The target was a phosphopantetheine-binding protein from Paenibacillus, or possibly one domain of it. Its largely helical site included a hydrophobic patch bordered by acidic side chains. The binder was a helical minibinder of 63 residues.

Target sequence: MDKEMEIQVSIQEAIINLIGKSVNEQVDWNDPELFAKLDIDSATMIEFLLYLEEKLDISIRVEDMAPEDFINMRTLTECLLRLES

Starting binder: SEEEERRIFIRVFREAKEVLKEVRRGNDEAIEAFEEFLKSIVGPESEEIAREFIEKLRKLAKR

Predicted complex (target, then binder):
Amino acid sequence: MDKEMEIQVSIQEAIINLIGKSVNEQVDWNDPELFAKLDIDSATMIEFLLYLEEKLDISIRVEDMAPEDFINMRTLTECLLRLES
Amino acid sequence: SEEEERRIFIRVFREAKEVLKEVRRGNDEAIEAFEEFLKSIVGPESEEIAREFIEKLRKLAKR
Repeated sequence: MDKEMEIQVSIQEAIINLIGKSVNEQVDWNDPELFAKLDIDSATMIEFLLYLEEKLDISIRVEDMAPEDFINMRTLTECLLRLES
Repeated sequence: SEEEERRIFIRVFREAKEVLKEVRRGNDEAIEAFEEFLKSIVGPESEEIAREFIEKLRKLAKR
């Protein structure tokens, strides 16, 4: 599994396990309003990012992130790939 | 303001990471200090959110 796919799977797992079961079988992970529809408060977002750090064994520099990185799975994945390098 | 909210978010995220490290090193008192910090930020009407976050951090520290 390449790094991009690993990140995507981890994001999906984090949303399912931490943010709730908005999930049925048919989640559009690249919905241009995905994170907006999840309506995540700041504390839950921090928990989500901490979960990703632990799962992926990476260091997330949130000061280098922007609101545009939190649109959907694709945008967050691209951000995390960028931050890791 | 939005800028201040962002600075608080960054600070809370950084503190949470350090707390995880300290709890894993056996310094359980670090999490209690962090809980008080969170309560000061979220205010009295949101103290339950702080407590829930602390419980989640304890679980994450055990992994």

All structures and binding changes here were computational predictions, not experimental observations. Each variant was made from the best design so far, called the parent, and compared with it.

## Phe9Leu

Phe9, in the binder's first helix, packed against the target's Ser42, Met45, Ile46, Leu49 and Val62. In the Phe9Leu variant, the binder's predicted hold on the target was weaker. Leucine reached only Ser42 and Ile46, suggesting that it was too small for this surface.

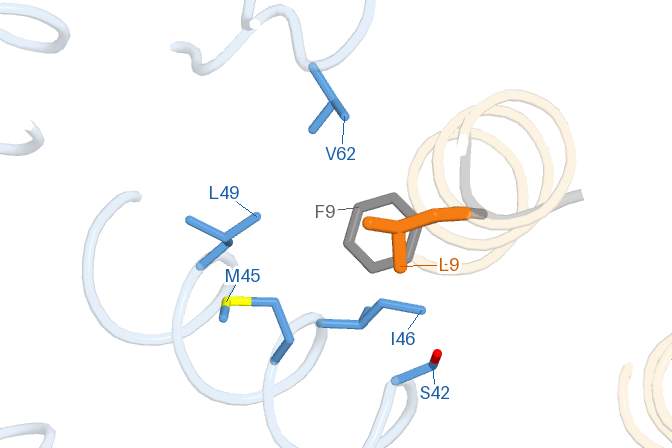
Phe9Leu beside Met45, Ile46 and Leu49, with the old side chain gray, the new one orange and target residues blue. Throughout, dashed lines are the polar contacts of just the one model drawn; the text follows the consensus of the predictions, so the two can differ.

## Phe9Met

Methionine next replaced the same ring, which lay over the target's Met45, Ile46 and Leu49. Once Phe9Met was made, the modelled interaction was undermined. Methionine touched only Ile46 and Val62; a flexible hydrophobic chain apparently could not substitute for a broad, flat ring.

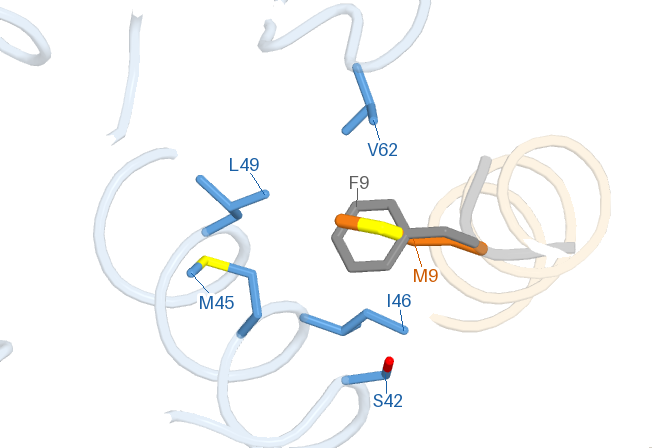
Phe9Met with the target's Met45, Ile46, Leu49 and Val62.

## Phe13Val

One helical turn along, the binder's Phe13 contacted the target's Leu49, Leu50, Glu53, Ile60 and Val62. With Phe13Val, the binder was predicted to bind less tightly. Valine met only Ile46 and Val62, probably leaving the space beside the target's leucines unfilled.

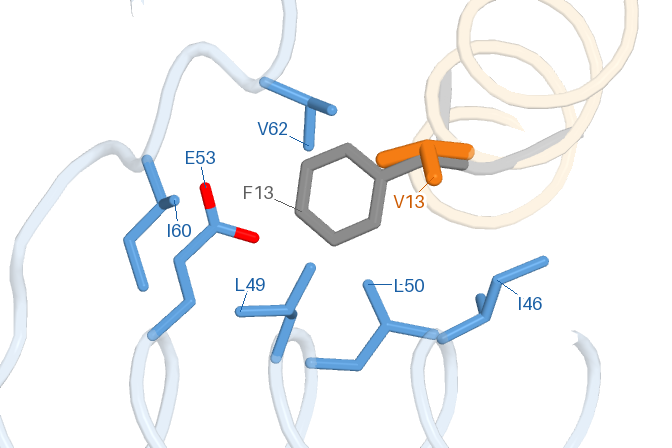
Phe13Val with the target's Leu49, Leu50 and Val62.

## Val12Thr

Val12, in the binder's first helix, rested on the target's Ile46. Val12Thr gave a predicted affinity close to the parent's and was not adopted. Threonine, similar to valine in shape, kept the contact, and its hydroxyl seemed to be tolerated.

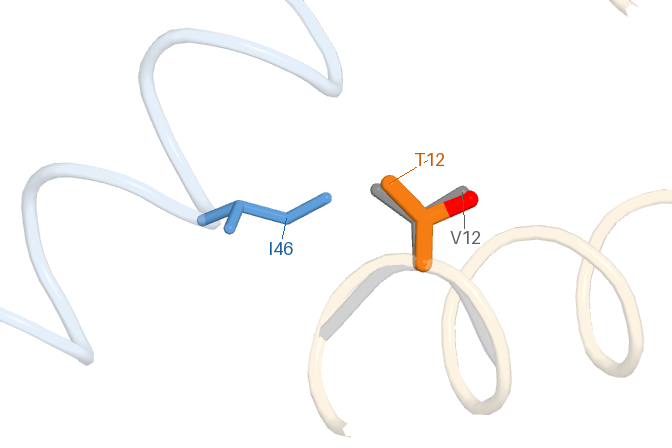
Val12Thr beside the target's Ile46.

## Phe9Trp and Val12Thr

This variant combined Phe9Trp and Val12Thr, at binder positions that both touched the target's Ile46. It was predicted to bind worse. No reliable placement on the target emerged. Since Val12Thr alone had been neutral, the bulky tryptophan was the likelier cause.

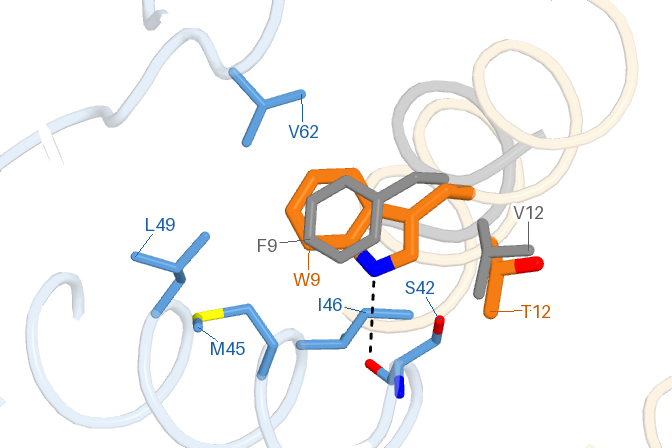
Phe9Trp and Val12Thr with the target's Met45, Ile46 and Leu49.

## Phe9Tyr

Phe9Tyr added a hydroxyl to the binder ring that covered the target's Met45 and Leu49. In this variant, the computed hold was weaker. Tyrosine kept Ser42, Ile46 and Val62 but lost Met45 and Leu49, perhaps because its polar tip suited that greasy surface poorly.

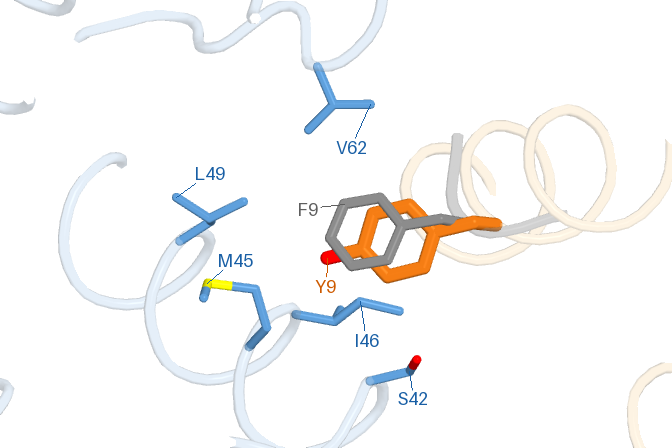
Phe9Tyr with the target's Met45, Ile46 and Leu49.

## Arg14Ile

Arg14, in the binder's first helix, formed a salt bridge with the target's Glu63. Once Arg14Ile was made, the predicted interaction stayed about the same, and the parent was retained. Isoleucine made no lasting contact, so the bridge probably contributed little.

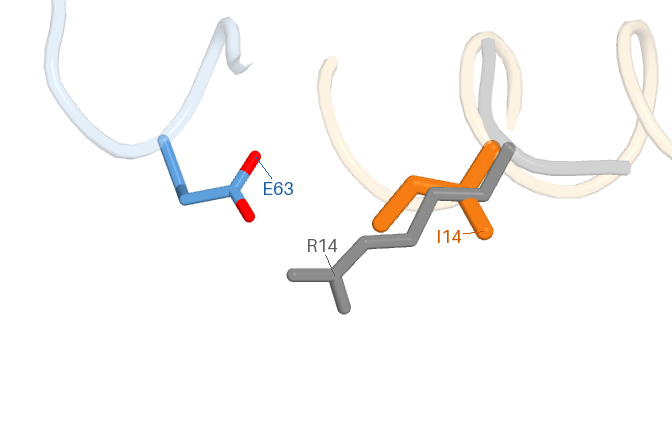
Arg14Ile near the target's Glu63.

## Arg24Lys

Farther along that helix, the binder's Arg24 paired with the target's Glu54. With Arg24Lys, the binder was predicted to bind about as tightly, and the parent stayed. Lysine preserved both the positive charge and the salt bridge.

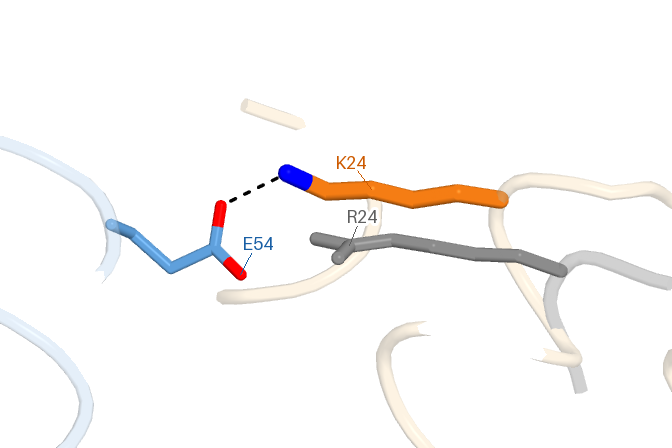
Arg24Lys beside the target's Glu54.

## Phe9His

Phe9His put a smaller, polar ring where the binder's phenylalanine had packed on the target's Met45, Ile46 and Leu49. Predicted affinity fell far below the parent's. The complex could not be modelled with confidence, plausibly because burying histidine's nitrogens without hydrogen-bond partners is costly.

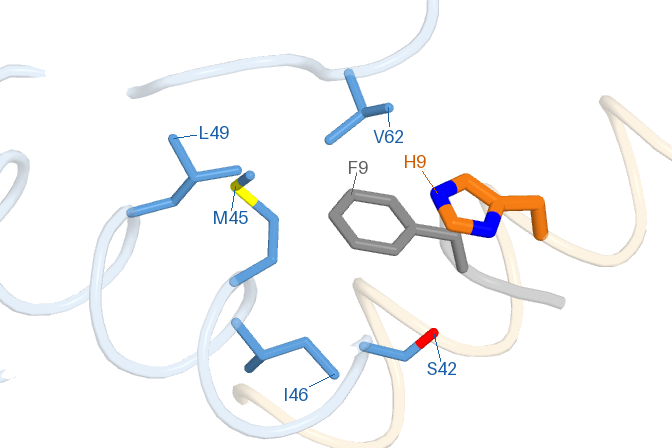
Phe9His with the target's Met45, Ile46 and Leu49.

## Lys17Arg

Lys17, in the binder's first helix, lay against the target's Leu50 and formed a salt bridge with Glu53. The Lys17Arg variant was predicted to bind better and became the parent. Arginine kept the bridge and hydrogen-bonded to the backbone of the target's Ile60, although the binder's Phe9 lost Val62 and Phe13 lost Ile60. Lysine had reached that backbone in some earlier variants, but arginine's broad guanidinium group may have served both partners better.

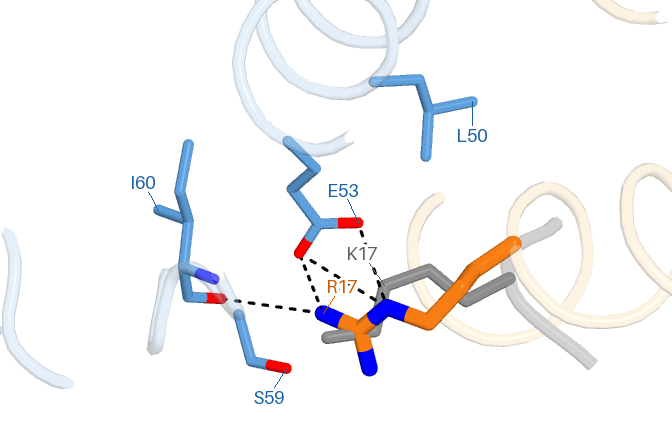
Lys17Arg with the target's Leu50, Glu53 and Ile60.

## Arg24Met

Arg24Met removed the binder's charge opposite the target's Glu54. In this variant, the predicted hold was far weaker. The binder's position was uncertain, leaving no contacts to show whether the lost bridge or the added hydrophobic chain was responsible.

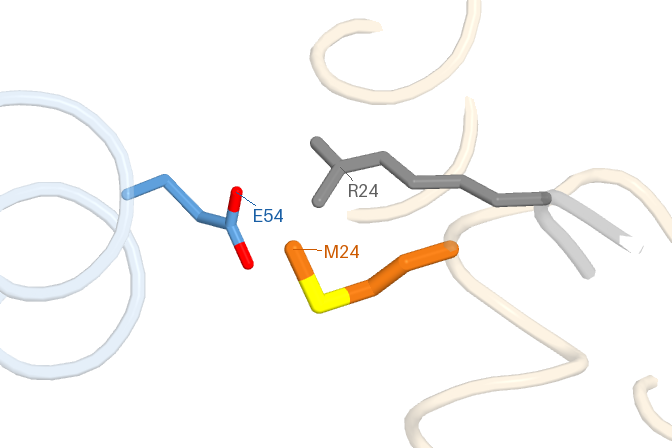
Arg24Met, overlaid on the parent's pose, near the target's Glu54.

## Phe9His and Phe53Asn

Phe9His was paired with Phe53Asn in the binder's third helix, where Phe53 touched the target's Ala43 and Ile46. Once both were made, the modelled interaction was severely undermined. No dependable arrangement was found. Phe9His had already been very damaging alone, so asparagine's effect could not be judged.

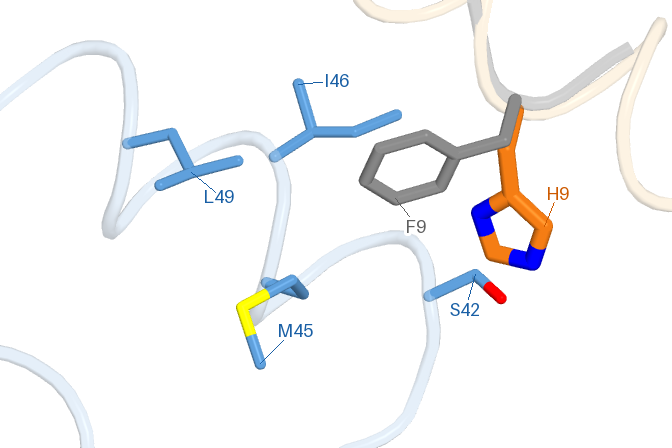
Phe9His, overlaid on the parent's pose, with the target's Met45, Ile46 and Leu49.

## Phe9Thr and Leu60Phe

Phe9Thr shrank the side chain over the target's Met45 and Leu49, while Leu60Phe enlarged a third-helix binder residue touching Leu50 and Tyr51. With both, the binder was predicted to bind far less tightly. Phe60 kept leucine's partners, but Thr9 had no steady contact, and the binder's Phe13 lost Ile46. Position 9 was the likelier cause, though neither mutation was tested alone.

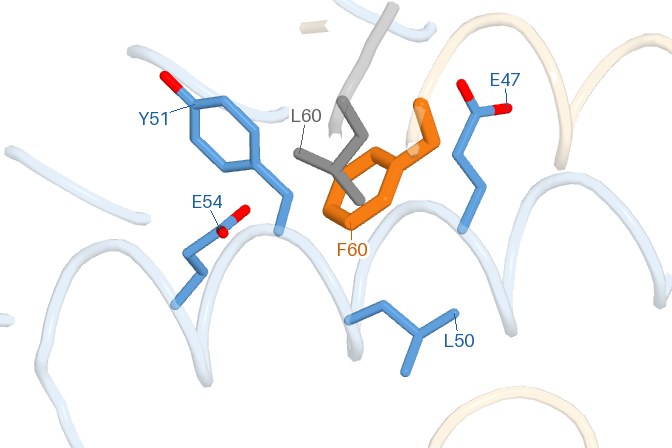
Leu60Phe with the target's Leu50 and Tyr51.

## Phe13Ile

In this parent, the binder's Phe13 touched the target's Ile46, Leu49, Leu50, Glu53 and Val62. Phe13Ile lowered predicted affinity greatly. The model gave no trustworthy complex. Like valine, isoleucine branches near the backbone and probably lacked the ring's reach.

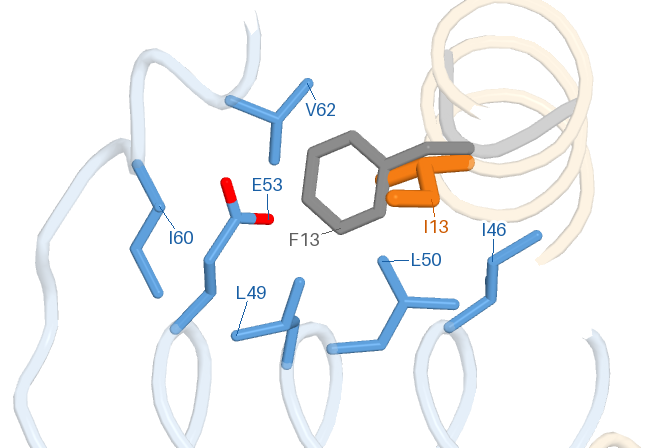
Phe13Ile, overlaid on the parent's pose, with the target's Leu49, Leu50 and Val62.

## Arg24Asn

Arg24Asn placed a short, neutral side chain at the binder position that bridged to the target's Glu54. The variant was predicted to bind about as well and was not kept. Asparagine only grazed Glu54, so the bridge appeared dispensable. Methionine's penalty may instead have reflected its hydrophobicity, though the contacts did not explain it.

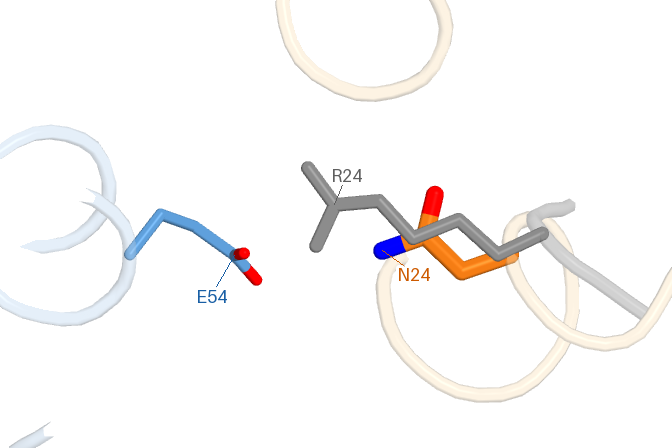
Arg24Asn near the target's Glu54.

## Arg14Tyr and Lys59Arg

Arg14Tyr replaced the binder's salt bridge to the target's Glu63, and Lys59Arg changed a third-helix residue with no steady target contact. In this variant, the predicted hold was stronger, and both mutations were carried forward. Tyr14 packed on Val62 and Glu63 and hydrogen-bonded to Glu63, while Arg59 formed a salt bridge with the target's Glu47. Either could have supplied the gain.

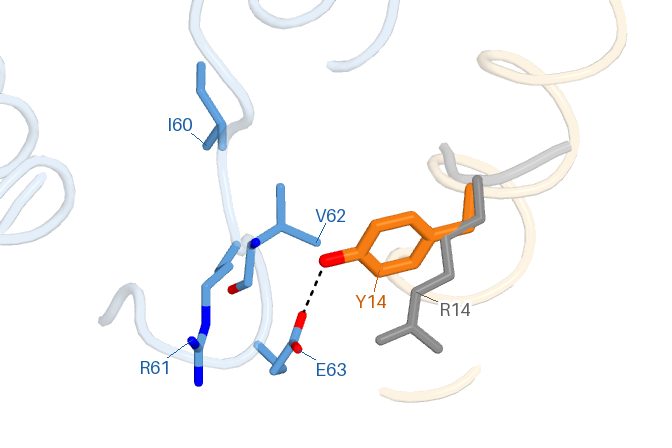
Arg14Tyr with the target's Val62 and Glu63.

## Phe53Ile

The binder's Phe53 still rested on the target's Ala43 and Ile46. Once Phe53Ile was made, the computed interaction was strengthened, giving a new parent. Isoleucine touched only Ala43, while the binder's Leu60 gained contact with Glu47 and its Glu52 came near the target's like-charged Asp41. The smaller side chain may have let the third helix settle differently, but these contacts offered no clear explanation.

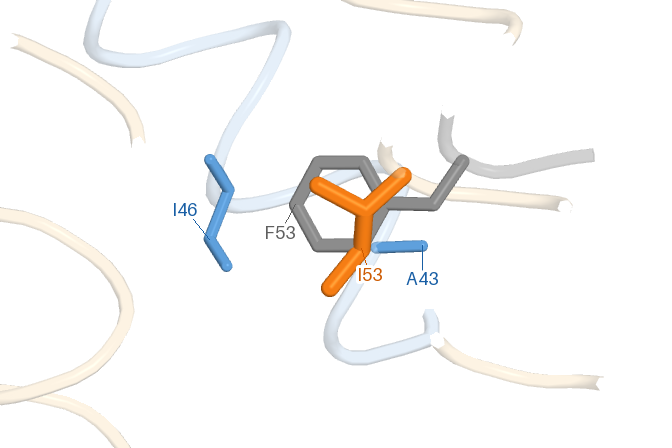
Phe53Ile with the target's Ala43 and Ile46.

## Glu29Ala

Glu29, in the binder's second helix, had no regular contact with the target. With Glu29Ala, the binder was predicted to bind about as tightly, so the parent stayed. Alanine likewise stayed clear of the interface.

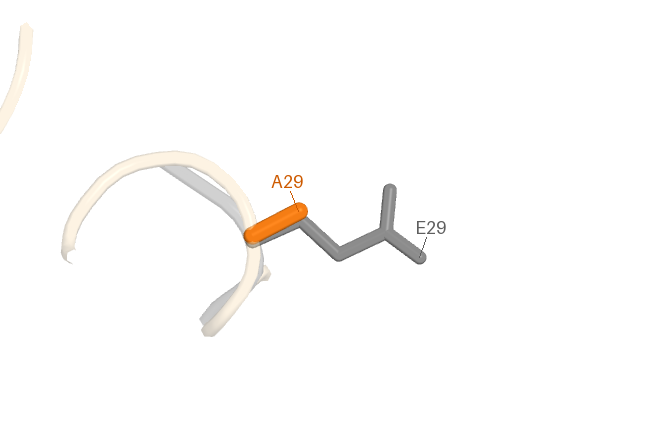
Glu29Ala, with no target residue close enough to draw.

## Leu20Lys and Glu29Ala

Glu29Ala was combined with Leu20Lys, at a first-helix binder position that only brushed the target's Leu50 and Glu54. Predicted affinity roughly matched the parent's, and neither mutation was kept. Ala29 remained out of contact, while Lys20 packed on Glu54 and formed a salt bridge with it. Further charge pairing there apparently added little.

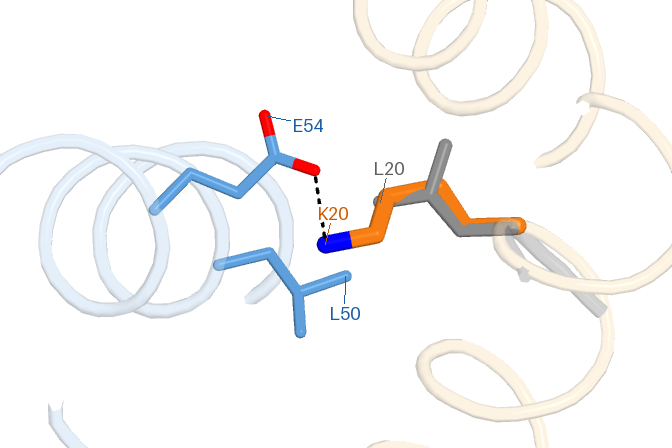
Leu20Lys with the target's Leu50 and Glu54.

## What the predictions favored

The best design carried Arg14Tyr, Lys17Arg, Phe53Ile and Lys59Arg. It had a confidently modelled interface and was predicted to bind far better than the start.

Final binder: SEEEERRIFIRVFYEAREVLKEVRRGNDEAIEAFEEFLKSIVGPESEEIAREIIEKLRRLAKR

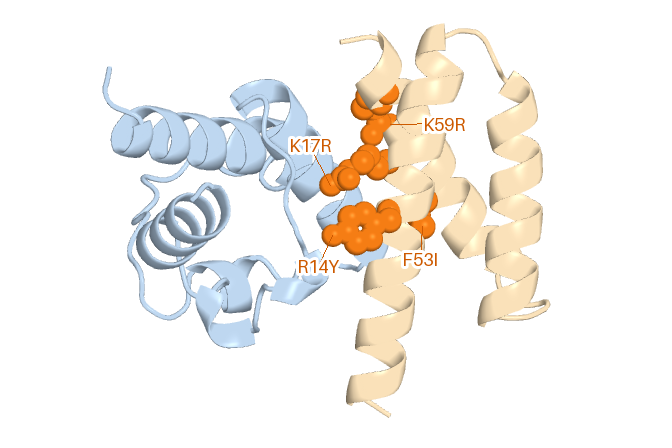
The final complex, with the target pale blue, the binder pale orange and the changed side chains as orange spheres.

The predictions favored phenylalanine at binder positions 9 and 13, together covering the target's Met45, Ile46, Leu49, Leu50 and Val62. Every replacement tried at either position fared worse. Position 53 differed, preferring isoleucine to phenylalanine beside the target's Ala43.

Around this core, the predictions favored arginine at binder position 17, reaching both the target's Glu53 and the Ile60 backbone. Tyrosine at 14, against the target's Val62 and Glu63, was supported only together with arginine at 59, whose bridge to Glu47 did not persist in the final model. Salt bridges to the target's Glu54 and Glu63 seemed optional, and binder position 24 accepted arginine, lysine or asparagine. The changes to avoid were methionine at 24, smaller branched residues at 13, and anything smaller, larger or more polar than phenylalanine at 9.